Researcher: A lysine stands out among the hydrophobic side chains of this site on the putative pre-16S rRNA nuclease from Desulforudis audaxviator.

The target sequence is: MRLMGLDIGDRRIGVALTDENGVAAYPLEVLERTSPEKDLRRITEIIDQYGVERVVAGLPKTLSGQIGPQGDKVLSFLDKLRVRSTVPVITWDERLTTAEVEKLLVSADLGRRRRRKVVDKLAATLILNSYLNSRKSGRNT

The starting 84-residue minibinder is: SLLEKEFEKAFDSFKTPEEIIAFIQKAREKDKKTLESLRKFILKRLEKGEVDPDMAIFLLVNAFKDEPEELILKALPEVLKANQ

In silico complex, binder last:
């Protein structure tokens, strides 16, 4: 079962895939967002191209653990994706803190644009990896 | 070391990410010392700066897939700096 991981931001969407057996996650690409219709079309094209059978999207939460404005935007986008997609679309609660990642990448002397793309791909890949790990340890139905 | 030479030969022969994952999985299943040695080898290889950012993310995430994510984050800045 090949899975897709999504890190949905305001300007960009990080995309990761697993291998065809759903064992390992790897980064695929970063989509520059233009319009909801074009964004959704590109995601469904990747689903069809690679035979994706499940989509796992990161759901950002506030420090208090609530779904804030960013999480609301993600859920709204996913509702639209579900209308177009024949494969299940689920949310996953594990996400990197932007401040921690940015601090580490500044020390690597990377430009702000390059840092954002690395963060987006890494976040999508870690979302998938975390999901895969939970299925192994949580295989008790 | 002899183990390090074996890792070097294996990584020079890989053509697909799936081969790399199979190799990491074999080390994980053998014992913790072999897995730790492979992780150190991977980090050294990444720090030489011969791996693009996508491959670096792939190797870090999958070699350390059972570890806390902070370990990956601590290693990532130096790896990306070396790889431009």

How do they fit together?

Modeller: All structures here are computed, and every effect on binding is predicted from them rather than measured. The binder's helix 4 lies across the target's Y26 and P27 and the helix bearing that lysine, K121. Binder helix 5 covers a leucine-rich patch, while helix 2 reaches the target loop around A24.

Researcher: What does I21V/D54N do? Binder I21 touches target A24, while D54 in helix 4 rests on target P27 and forms a salt bridge with K121.

Modeller: It ranks far lower than the start. V21 still touches A24, and N54 hydrogen-bonds to K121. Losing the charge pairing may be costly, though the smaller valine could contribute.

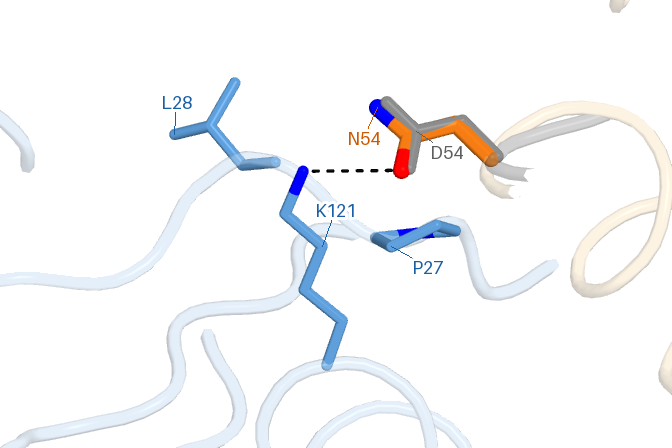
Binder substitution D54N, with the old side chain gray, the new one orange, and target P27, L28 and K121 blue. Dashes in these pictures mark polar contacts in a single prediction; only those that persist from model to model count as bonds in the text.

Researcher: And I57Y/K81I? I57 in helix 4 sits against target P27, L122 and T125; K81 in helix 5 grazes target A108.

Modeller: The pair is expected to reduce affinity greatly. No reliable binding arrangement emerges, so it is only an inference that tyrosine is too bulky for the isoleucine's niche.

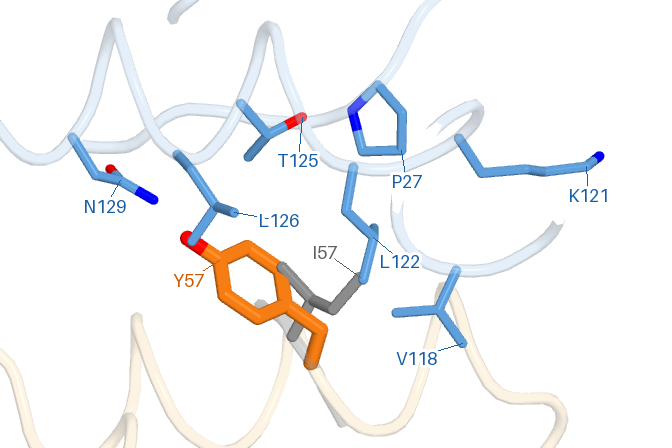
Binder I57Y among target residues including P27, L122 and T125.

Researcher: What about D54I/K65L/E69Q? Besides the salt-bridging aspartate, this changes loop residue K65, which hydrogen-bonds to target V23, N129 and N133, and helix 5's E69, which meets target L96 and L126.

Modeller: This design ranks far worse, and its placement is uncertain. Isoleucine cannot pair with a lysine's charge, and leucine's side chain cannot donate a hydrogen bond, but the three effects are inseparable.

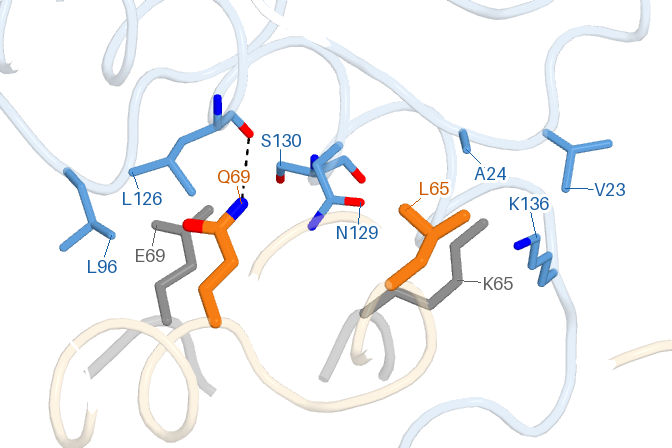
Binder K65L and E69Q near target V23, L96, L126 and N129.

Researcher: How does I57M/D66Q fare? It changes the isoleucine against target L122 and a loop aspartate that brushes target N133.

Modeller: By the score it is far inferior to the start, with no dependable docking geometry. Flexible methionine may fill the space less well than branched isoleucine, although D66Q could also matter.

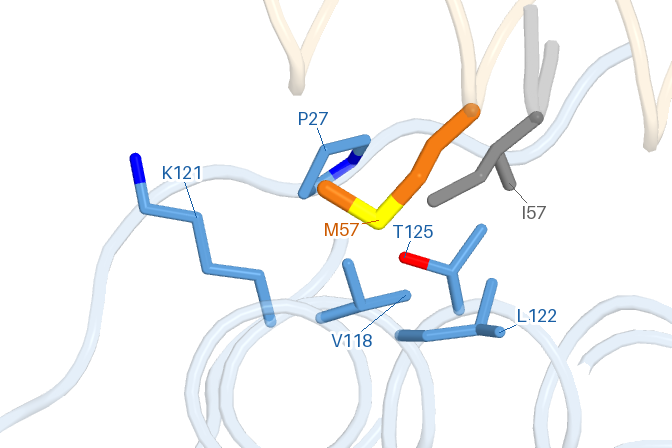
Binder I57M with target P27, K121, L122 and T125.

Researcher: Take K65N/E69W, replacing the lysine that bonds to target V23's backbone and the glutamate against target L96 and L126.

Modeller: It ranks much lower. W69 keeps both leucine contacts, but N65 retains only its backbone bond to target N133. Binder E18 gains contact with target D19, while I57 loses target P27. The loop's missing hydrogen bonds are a plausible cause.

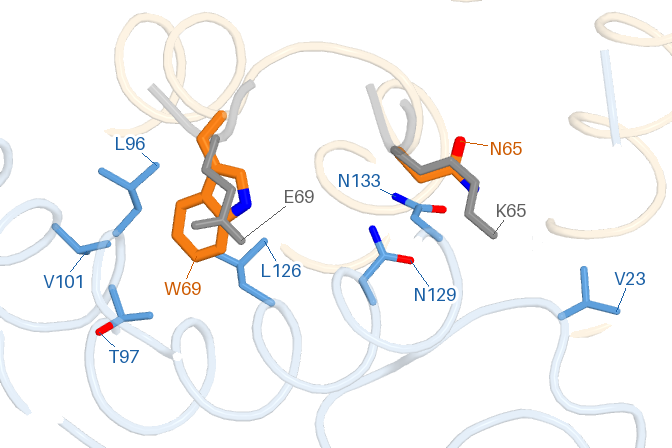
Binder K65N and E69W beside target V23, L96, L126 and N133.

Researcher: What happens with D66Q/I72L/L80W? D66 and I72 only skim target N133 and L126, respectively, whereas L80 in helix 5 nestles against target L110 and V118.

Modeller: The design ranks worse than the start. The binder shifts, none of the new side chains holds a steady contact, and K65 loses its bond to target N129. Tryptophan may be too large to take the leucine's place.

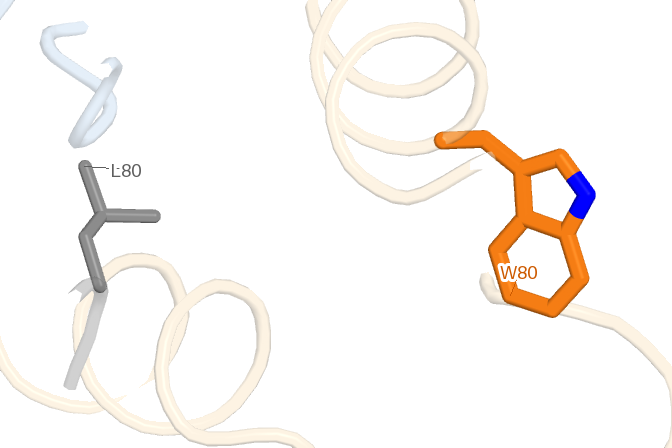
Binder L80W, with the old binder laid onto the new pose and no target residue close enough to draw.

Researcher: And D54A/F58M? Both sit in helix 4, where D54 pairs with target K121 and F58 leans on target Y26.

Modeller: Predicted affinity falls sharply, and the binder cannot be placed with confidence. Removing both a charge pair and an aromatic contact probably leaves this helix poorly anchored.

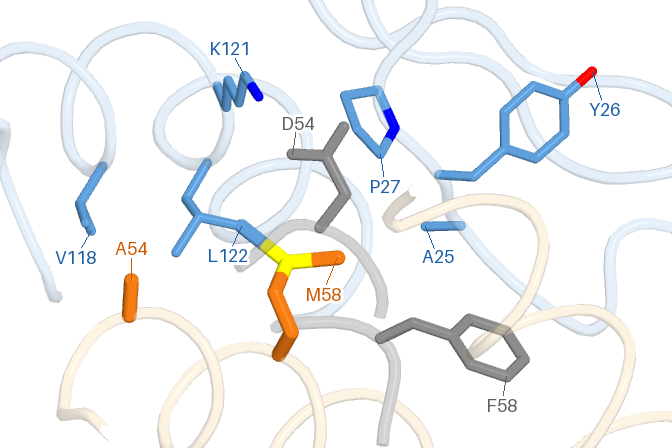
Binder F58M and D54A with target Y26, P27 and K121.

Researcher: How about E18H/P77A? E18 in helix 2 lightly touches target D19, and P77 in helix 5 meets target A108.

Modeller: This ranks higher and becomes the current lead. H18 hydrogen-bonds to target E20, and A77 contacts target L104. Elsewhere, helix 5 gains contacts with target R95, L122 and L126 while giving up others with L105 and V118. Replacing proline restores a backbone hydrogen-bond donor, which may let the helix settle differently.

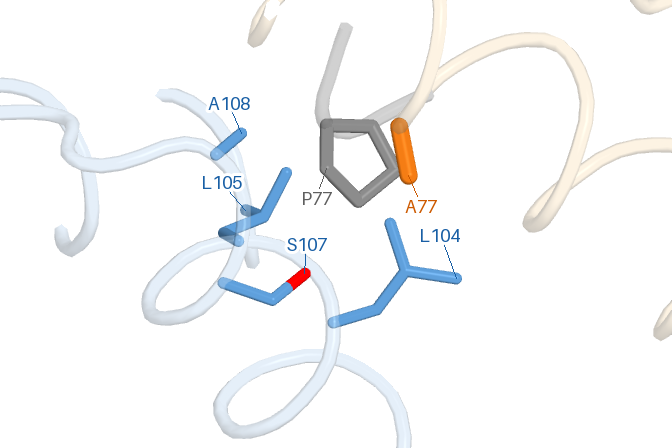
Binder P77A near target L104, L105, S107 and A108.

Researcher: From that lead, what does D54Y/E69N do? D54 still pairs with target K121, and E69 now touches target R95, L96 and L126.

Modeller: It ranks far worse. Y54 spreads over target P27, L28, E29 and K121 without a salt bridge, and N69 keeps only L126. The broader contact apparently cannot make up for the lost charges and the shorter reach at 69.

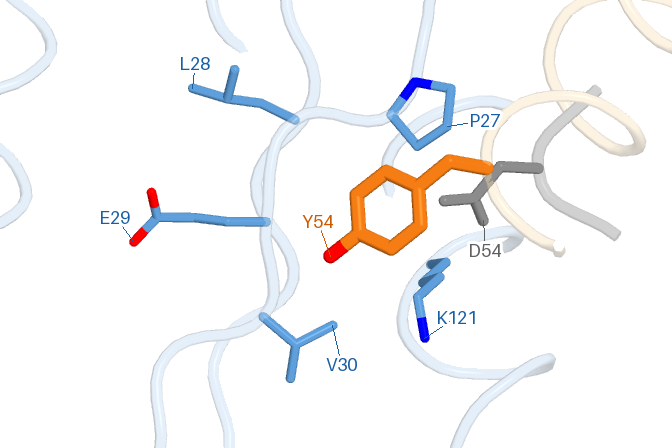
Binder D54Y beside target P27, L28, E29 and K121.

Researcher: Consider K74D/L80F in helix 5. K74 just reaches target L104, and L80 lies against target L110.

Modeller: A large reduction in affinity is expected. With no trustworthy pose, contacts cannot explain it, though the aromatic ring may fit badly and aspartate tends to destabilize the middle of a helix.

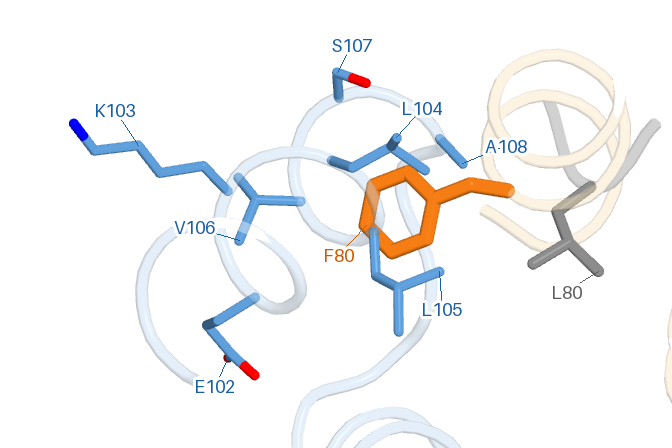
Binder L80F, with the variant laid onto the earlier design's pose, near target L104, L105 and A108.

Researcher: What of E47L/L73V? E47 in helix 3 has no lasting target contact; L73 in helix 5 touches target L96, V101, L104, L122 and L126.

Modeller: The pair is superior by the score, and both substitutions join the current lead. V73 sits against target V101, L104, L105 and L122, while L47 stays off the interface. A smaller hydrophobic side chain may seat the helix better, but an indirect effect from L47 remains possible.

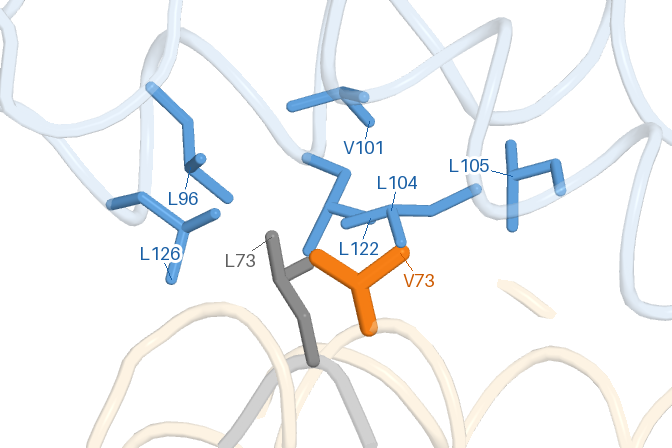
Binder L73V among target V101, L104, L105 and L122.

Researcher: And H18E/E78K? H18 hydrogen-bonds to target E20, while E78 in helix 5 has no regular partner on the target.

Modeller: The ranking is essentially unchanged, so the current lead stays. Neither new residue engages the target steadily. The histidine's bond seems dispensable, suggesting that P77A mattered more in the earlier pair.

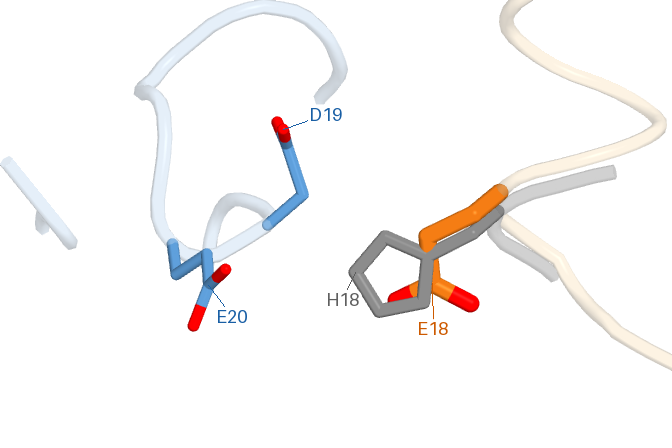
Binder H18E with target D19 and E20.

Researcher: How does I21R/L80Y compare? In this lead, I21 touches target D19, V23 and A24, and L80 touches target L110 and V118.

Modeller: It ranks far lower. R21 forms a salt bridge with D19 and keeps its other neighbours, and Y80 retains both of the leucine's partners, so the contacts offer no clear explanation. Partly burying arginine or accommodating the larger ring might be costly.

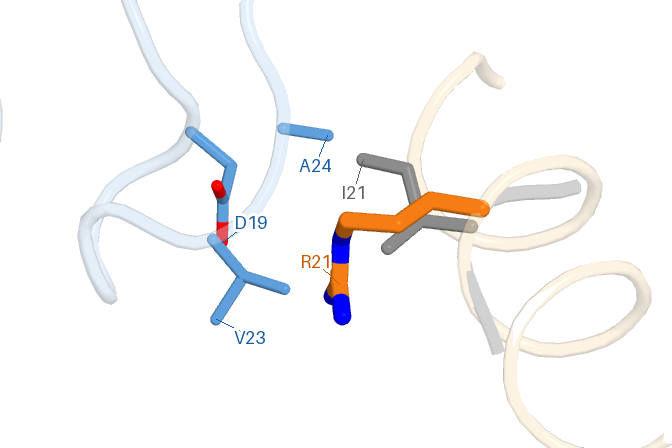
Binder I21R beside target D19, V23 and A24.

Researcher: What about P17K/V51K/E70K? Neither P17 in helix 2 nor loop residue V51 contacts the target consistently. E70 in helix 5 forms a salt bridge with target R95 and touches L96 and L104.

Modeller: Together they are expected to enhance affinity, and all three enter the current lead. K17 now lies against target Y26, K51 remains uninvolved, and K70 keeps the leucine contacts without the salt bridge. Lysine's long chain may suit the tyrosine ring, though no substitution is isolated here.

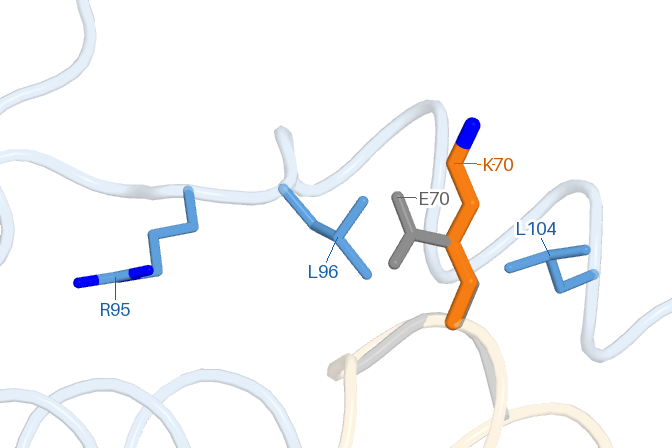
Binder E70K with target R95, L96 and L104.

Researcher: What follows from I57W/L76W? I57 occupies its niche by target P27, L122 and T125, and L76 in helix 5 meets target L105 and L122.

Modeller: This is far inferior to the current lead by the score. W57 adds target L126 and a hydrogen bond to T125, and W76 adds target V118. However, binder K17, I21 and E69 lose target Y26, V23 and R95, respectively. The large rings probably prop the surfaces apart.

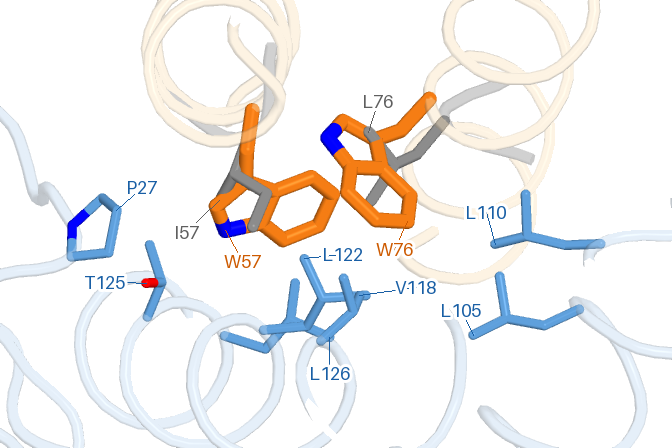
Binder I57W and L76W among target P27, L105, V118, L122 and T125.

Researcher: And D54N/E69L/K70E? D54 holds its salt bridge, E69 touches target R95, L96 and L126, and K70 rests on target L96 and L104.

Modeller: That design ranks worse. N54 hydrogen-bonds to target K121, L69 loses L126, and E70 keeps both leucines. Binder L76 and A77 also lose target L105. Neutralizing position 54 is again a suspect, although the drop is smaller than with I21V/D54N, so context likely matters.

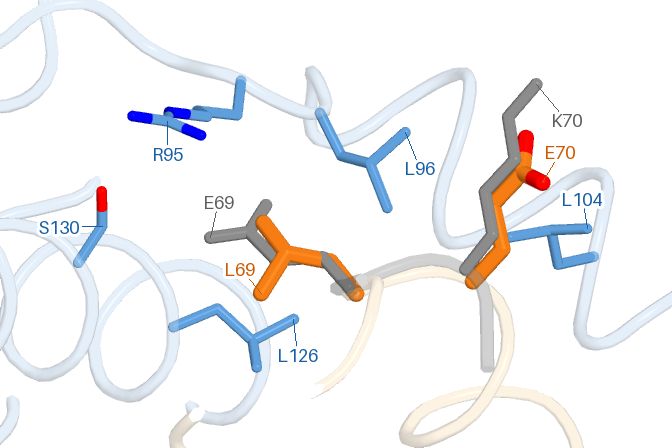
Binder E69L and K70E near target R95, L96, L104 and L126.

Researcher: How does H18E/P68S/K70E fare? H18 now only grazes target D19 and E20, loop residue P68 has no steady partner, and K70 touches target L96 and L104.

Modeller: It ranks about level with the current lead, which is kept. E18 and S68 make no lasting contact, E70 retains L104, and binder E69 gains a hydrogen bond to target L96's backbone. These three positions appear tolerant, so E70K probably does not explain the earlier gain by itself.

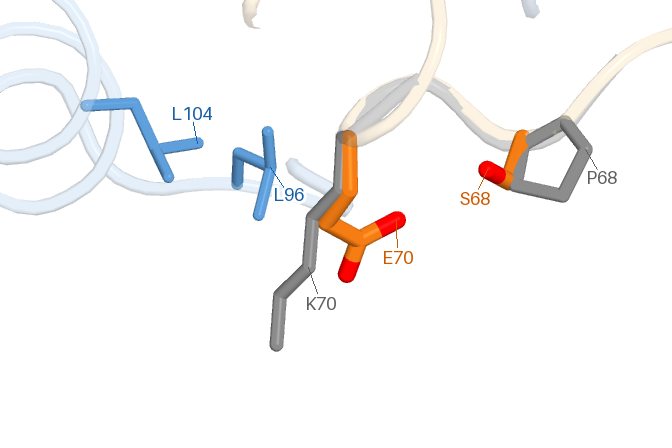
Binder K70E and P68S with target L96 and L104.

Researcher: Which design is best overall?

Modeller: The one carrying P17K/E18H/E47L/V51K/E70K/L73V/P77A. It ranks far better than the start, and its interface is predicted with confidence.

Its sequence is: SLLEKEFEKAFDSFKTKHEIIAFIQKAREKDKKTLESLRKFILKRLLKGEKDPDMAIFLLVNAFKDEPEKLIVKALAEVLKANQ

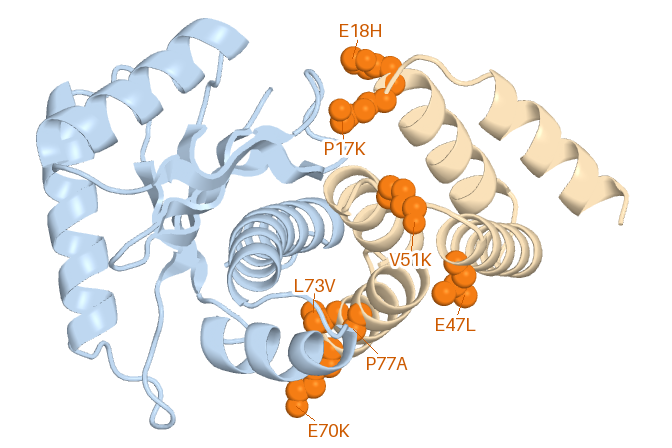
The whole final complex, with the target pale blue, the binder pale orange, and side chains that differ from the start as orange spheres.

Researcher: So what does this target want from a binder?

Modeller: With substitutions always grouped, individual preferences are inferences. In binder helix 4, the predictions favor aspartate at 54 facing target K121, isoleucine at 57 against P27, L122 and T125, and, more tentatively, phenylalanine at 58 on Y26. They also favor keeping binder K65, which hydrogen-bonds to target V23, N129 and N133, along with I21 by the target loop and E69 across target R95, L96 and L126. Binder V61 and N62 add packing and a hydrogen bond, but are never varied.

Against the target's leucine-rich patch, the favored side chains are modest and aliphatic: valine at binder position 73, alanine at 77, and leucines at 76 and 80. Lysine at 17 may help by reaching target Y26, while 18 and 70 seem permissive. The predictions argue against removing the charge at 54 or putting aromatic rings at 57, 76 or 80, even where a larger side chain touches more of the target.